# Designing a minibinder for a Nitrospiraceae EB domain-containing protein

The target was an EB domain-containing protein from a Nitrospiraceae bacterium.

Target sequence: MSKTIDDMKLEISDDIINNTTKCNNGLSCLSGERACLCEIEDNFNCKVLFVKPNNLQTCSYRMSFGYSYVCTCPTRKEIFRLYRI

Starting minibinder: QSLEEILAKKLNRLVNGEDSKDKVIDDFVRIFKKELGNFDTRLGRRFFAEKLEKFIKEKSMKEAEKFLKLLLKKIRAAAAAKKAAKAKKNN

In silico complex, binder last:
Amino acid sequence: MSKTIDDMKLEISDDIINNTTKCNNGLSCLSGERACLCEIEDNFNCKVLFVKPNNLQTCSYRMSFGYSYVCTCPTRKEIFRLYRI
Amino acid sequence: QSLEEILAKKLNRLVNGEDSKDKVIDDFVRIFKKELGNFDTRLGRRFFAEKLEKFIKEKSMKEAEKFLKLLLKKIRAAAAAKKAAKAKKNN
Repeated sequence: MSKTIDDMKLEISDDIINNTTKCNNGLSCLSGERACLCEIEDNFNCKVLFVKPNNLQTCSYRMSFGYSYVCTCPTRKEIFRLYRI
Repeated sequence: QSLEEILAKKLNRLVNGEDSKDKVIDDFVRIFKKELGNFDTRLGRRFFAEKLEKFIKEKSMKEAEKFLKLLLKKIRAAAAAKKAAKAKKNN
């Protein structure tokens, strides 16, 4: 199934989306589907996200941090801030 | 001197203007790479730069200390996972 930005379900400001220039996954997280969202393990004030990757694909925003990862993606962080998912 | 005490002292010196941001970033990157092993140093440097700048601006050791405790939780988890892997290897 082919997904485009027009098929996206989550409403995130265009400024944040446009600043997310290094996404390797076509901003698929905007669909809101569980398979497209890295699971949140922990957070600090909704601004630092520790995540479990949904897959092994390299993500330019995912920072290795021992046995965990930090997500630095502007779009993913805003999704968590607004939707708590 | 525990790792928590070492890092807290560095954060306190940073917040009080006694050490430069760049010096503290270098120390954090070095220490966390050693302790975590699997640590992205390029993104890690940027990550620490952003967070340390916030603590300088807010002048709040309470928030800096909360952040540090979360990071140390991740170091402890990594150490525990290494021990578990070694124990399985020996069985």

Nothing was measured in a lab: all structures and binding effects here are computed predictions.

## The faces of helices 3 and 4

Round 1 combined G44I, K74I and A81W in the binder and was predicted to be severely damaging. K74 had formed a salt bridge with target D42, A81 had rested on target Y67, and G44 had grazed target M63. Isoleucine cannot keep that bridge, but the variant had no reliable pose, leaving each mutation's share unclear.

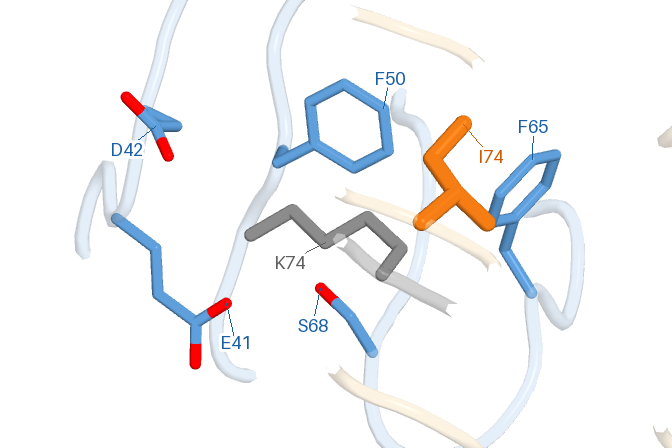
K74I overlaid on the earlier pose, with the old side chain gray, the new one orange, and target residues including D42, F50 and F65 blue. The close-ups each come from a single predicted structure, whose polar contacts are dashed; only those that persist from model to model count as bonds in the text.

In round 2, N38T, F47Y and A78F were expected to reduce affinity. Y47 added a contact with target T72, and F78 with target G66. However, T38 lost N38's backbone-to-backbone hydrogen bonds with target F65 and G66, keeping just a bond to the G66 backbone. That loss may have outweighed the extra packing.

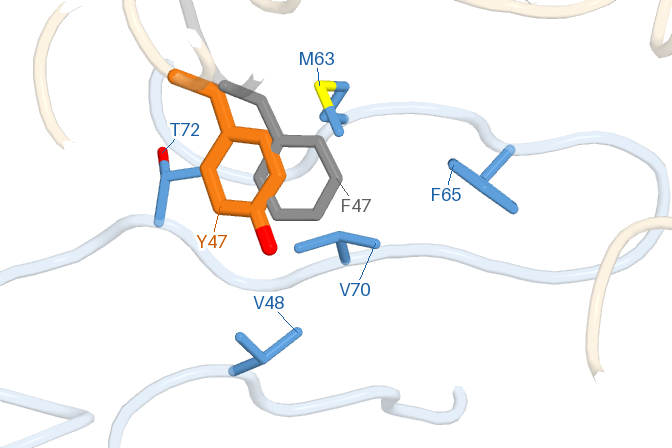
F47Y beside target V48, M63, V70 and T72.

Round 3 brought K66R, F67H and A81E, with a large predicted loss of affinity and no dependable pose. K66 and F67 had both leaned on target F44, and A81 on target Y67. More polar side chains may suit these aromatic surfaces poorly, though none was tested singly.

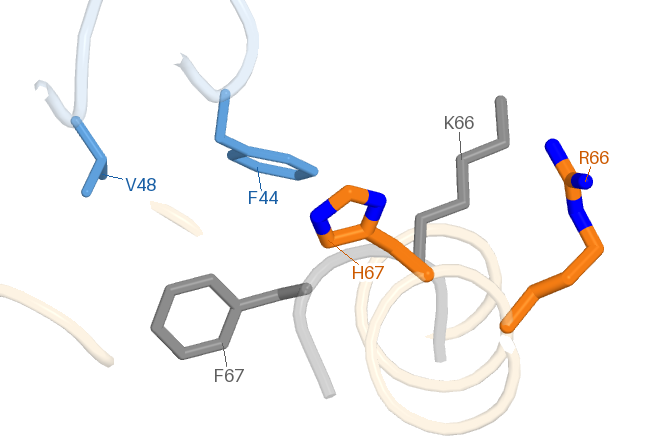
F67H and K66R overlaid on the earlier pose near target F44 and V48.

G44L alone, in round 4, was predicted to be highly damaging. The helix 3 glycine had only brushed target M63, and leucine left no convincing pose. There may be too little room here for a bulky side chain, which could also explain round 1.

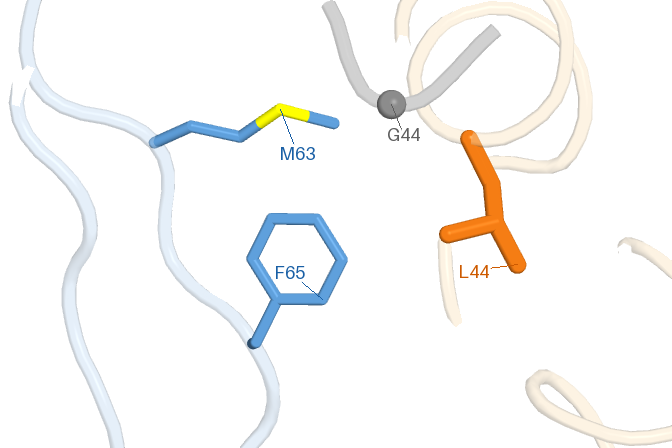
G44L near target M63 and F65.

## Helix 2 and the following loop

Round 5 tried L36Y, which was expected to reduce affinity sharply. The helix 2 leucine had nestled against target F65 and G66, whereas the tyrosine variant could not be placed reliably. Its larger ring may not fit.

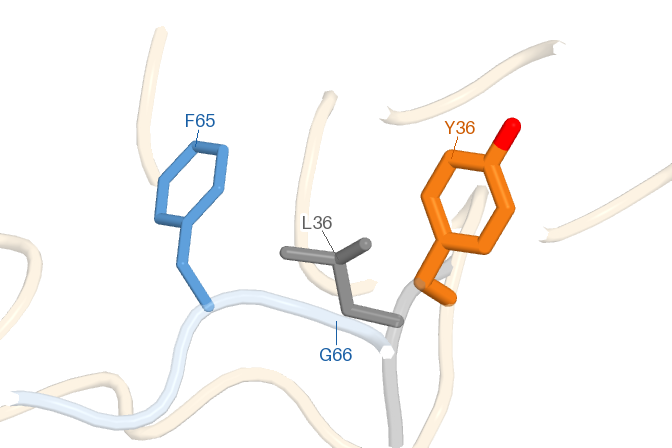
L36Y beside target F65 and G66.

L36D, in round 6, was also predicted to be very damaging, again without a trustworthy pose. Aspartate would put a charge where leucine had covered target F65, suggesting that chemistry matters here as well as size.

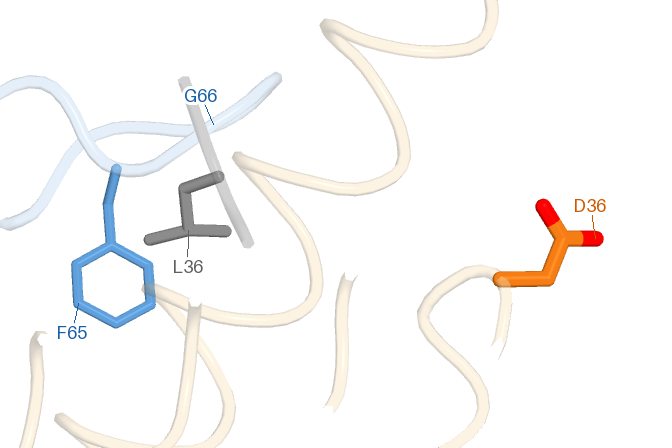
L36D overlaid on the earlier pose beside target F65 and G66.

With F39H in round 7, predicted affinity fell steeply. This loop phenylalanine had lain against target F65, and no clear pose survived its replacement. Histidine keeps a ring, but is probably too polar for this hydrophobic cluster.

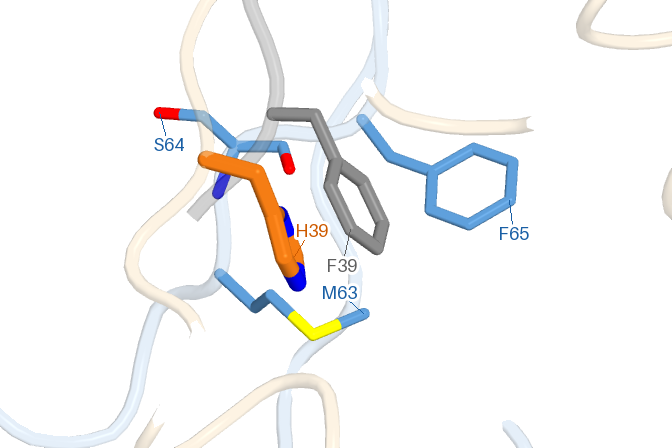
F39H overlaid on the earlier pose near target M63, S64 and F65.

## Charged positions on helices 3 and 4

Round 8's K54F was predicted to be tolerated, with little change either way. It removed a positive charge near target K47, but the phenylalanine hardly reached that residue. The starting design remained the reference.

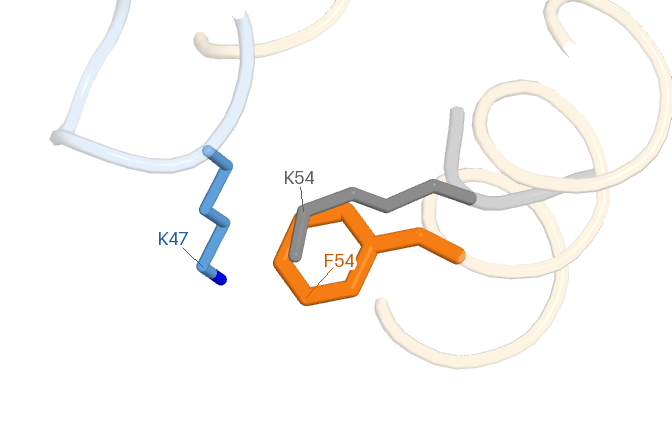
K54F near target K47.

In round 9, K74H was expected to enhance affinity, and it became the new reference. Histidine traded the salt bridge with target D42 for a hydrogen bond while still packing against target F50 and F65. A ring with polar nitrogens plausibly suits this border between an acid and two aromatics. Elsewhere, binder F39 gained contact with target M63 and binder L70 with target V48, while binder F47 lost target V70.

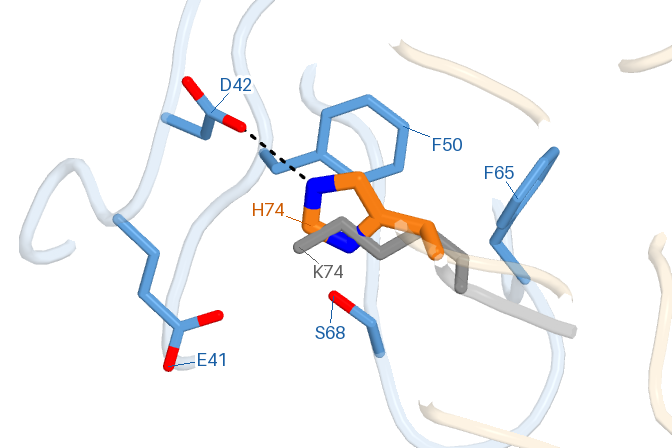
K74H among target D42, F50, F65 and S68.

## Across the hydrophobic face

Round 10 combined L36D, K51Y and H74K, and was predicted to be strongly damaging. The binder adopted a different pose in which none of these positions held a steady contact. K51 had hydrogen-bonded to the backbone of target K47, and H74 to target D42. L36D was a likely contributor, given round 6.

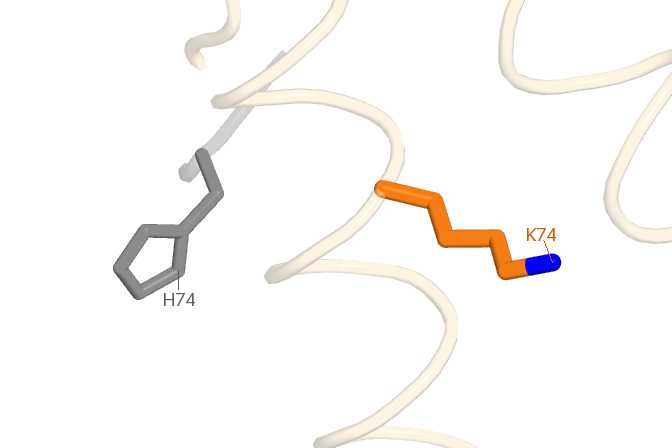
H74K with the old binder overlaid on the new pose, with no target residue close enough to draw.

F39Y, L70T and L71Y followed in round 11 and were expected to reduce affinity greatly, leaving no credible pose. F39 had contacted target M63 and F65, L70 target F44, V48 and F50, and L71 target F65. Each mutation put a hydroxyl into hydrophobic packing, a possible shared cause.

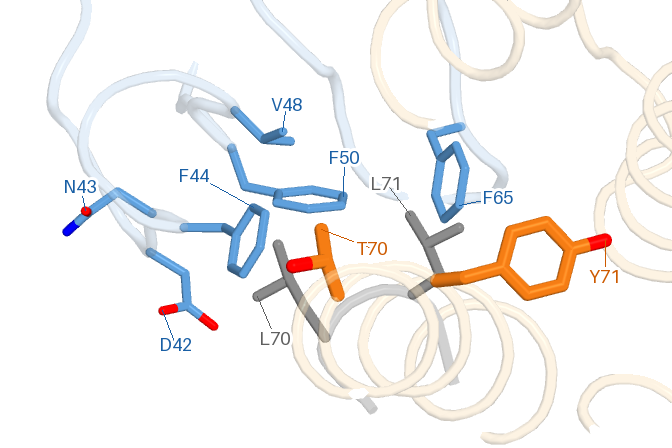
L70T and L71Y overlaid on the earlier pose near target F44, V48, F50 and F65.

## The loop between helices 2 and 3

Round 12 introduced G37P, which was predicted to be damaging. Proline touched target G66 and Y67, where glycine had made no lasting contact. But binder N38 and D40 each lost a hydrogen bond, to target G66 and S64 respectively, and binder F39 lost target M63. The rigid proline probably distorted the loop.

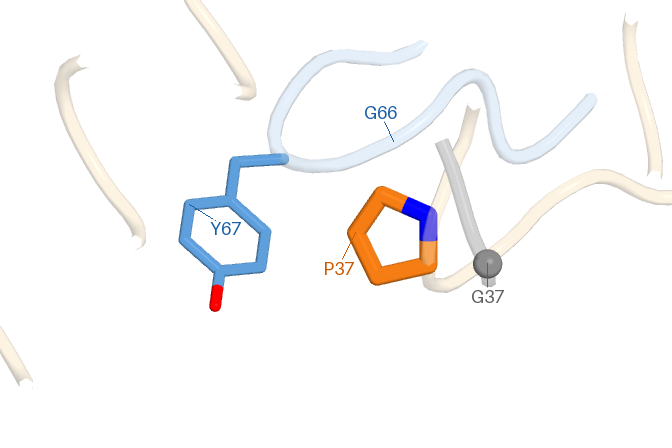
G37P beside target G66 and Y67.

## Helix 3, helix 4 and their surroundings

For round 13's L43K, F47M and H74K, the prediction was a large drop in affinity, with no reliable pose. L43 and F47 had both covered target M63, and H74 had bonded to target D42. Burying a lysine at 43 could be costly, but it was not tested separately.

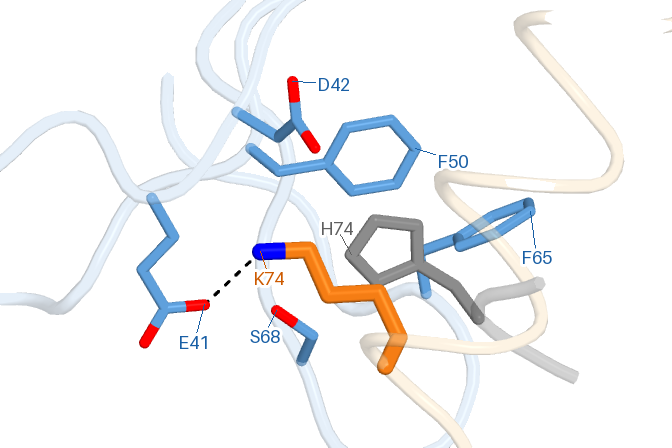
H74K near target D42, F50 and F65.

Round 14 made A8L, L72N and A77K, a set predicted to be advantageous and carried forward as the reference. Positions 8 and 72 had no steady target contact before or after. The new binder K77 formed a salt bridge with target E41, while binder L71 gained packing with target F50 and binder H74 with target S68. The bridge is the most direct explanation, although the three mutations were never separated.

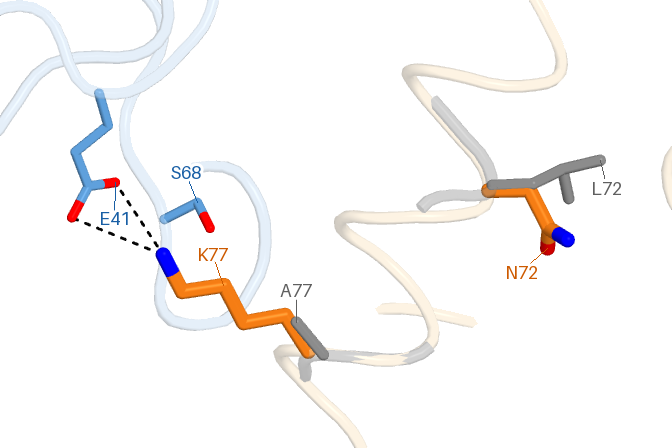
A77K and L72N with target E41 and S68.

## Side chains around target F65 and F44

L36V, in round 15, was expected to reduce affinity substantially. The shorter valine still touched target F65 but no longer reached target G66, and binder H74 lost its hydrogen bond and packing with target S68. New contacts with target F65 from binder N38 and I75 apparently did not compensate. Together with the tyrosine and aspartate results, this suggested a close fit to leucine's shape and hydrophobicity.

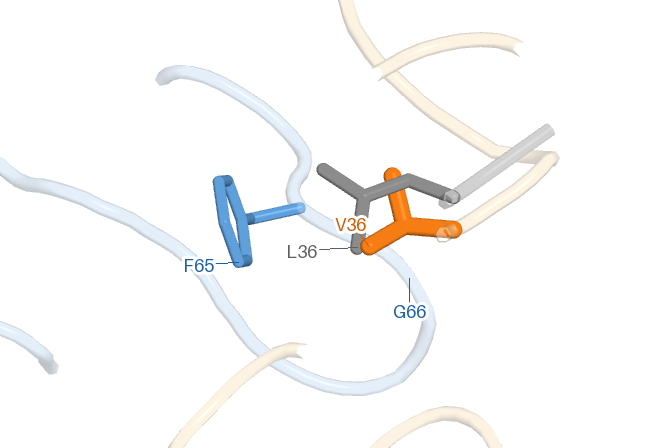
L36V beside target F65 and G66.

Round 16's F67M was predicted to be advantageous and joined the reference. Methionine packed against target F44 and V48, just as phenylalanine had. Binder L70 gained target N43, and binder R42 no longer sat near the like-charged target K22. The flexible side chain may have let the surfaces settle together, but the contacts alone did not explain the gain.

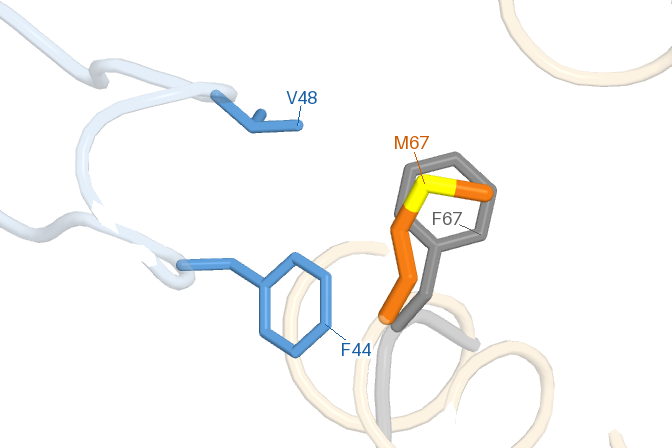
F67M against target F44 and V48.

Round 17 combined F47M, M67F and H74K and was predicted to be heavily damaging. Positions 47 and 67 kept their partners, while K74 regained the salt bridge with target D42 but lost histidine's contacts with target S68. Binder K51 also lost its hydrogen bond to the backbone of target K47. Two of these mutations reversed earlier gains, so the loss could not be assigned to F47M alone.

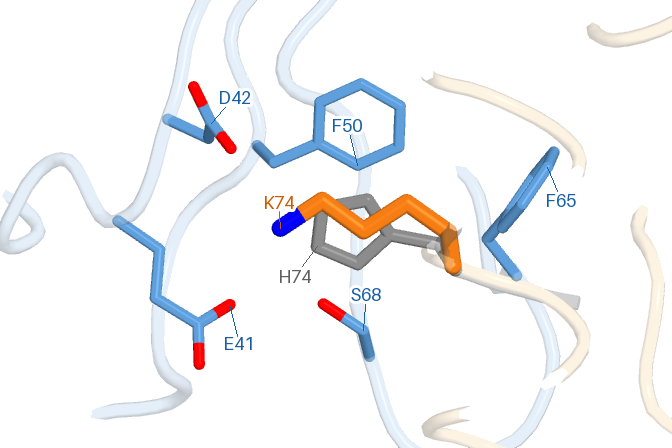
H74K among target D42, F50, F65 and S68.

## The whole interface

The best design was the round 16 reference, carrying A8L, F67M, L72N, K74H and A77K. Its interface was modelled with confidence, and its predicted binding was far better than the starting design's.

Final minibinder: QSLEEILLKKLNRLVNGEDSKDKVIDDFVRIFKKELGNFDTRLGRRFFAEKLEKFIKEKSMKEAEKMLKLLNKHIRKAAAAKKAAKAKKNN

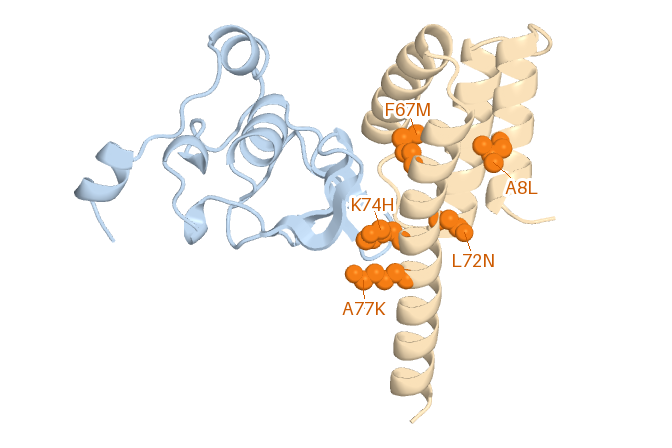
The final complex, with the target pale blue, the binder pale orange and side chains changed from the start as orange spheres.

The predictions favor hydrophobic cover for the target's exposed strands: binder F32, L36, F39 and L71 around target F65, binder L43 and F47 over target M63, and binder M67 and L70 against target F44. Position 36 preferred leucine to every alternative tried, 39 preferred phenylalanine to histidine, and 67 preferred methionine to phenylalanine.

Around that core, they favor specific polar partners. Binder N38 and D40 hydrogen-bonded to the backbone of target G66 and S64. Histidine at 74 linked target D42 and S68 while packing against the neighboring aromatics, and binder lysines at 73 and 77 paired with target D42 and E41.

The predictions argue against bulk at binder position 44, proline at 37, and charged or polar replacements in the hydrophobic core. Extra contacts were not enough when they came at the expense of the loop's hydrogen bonds.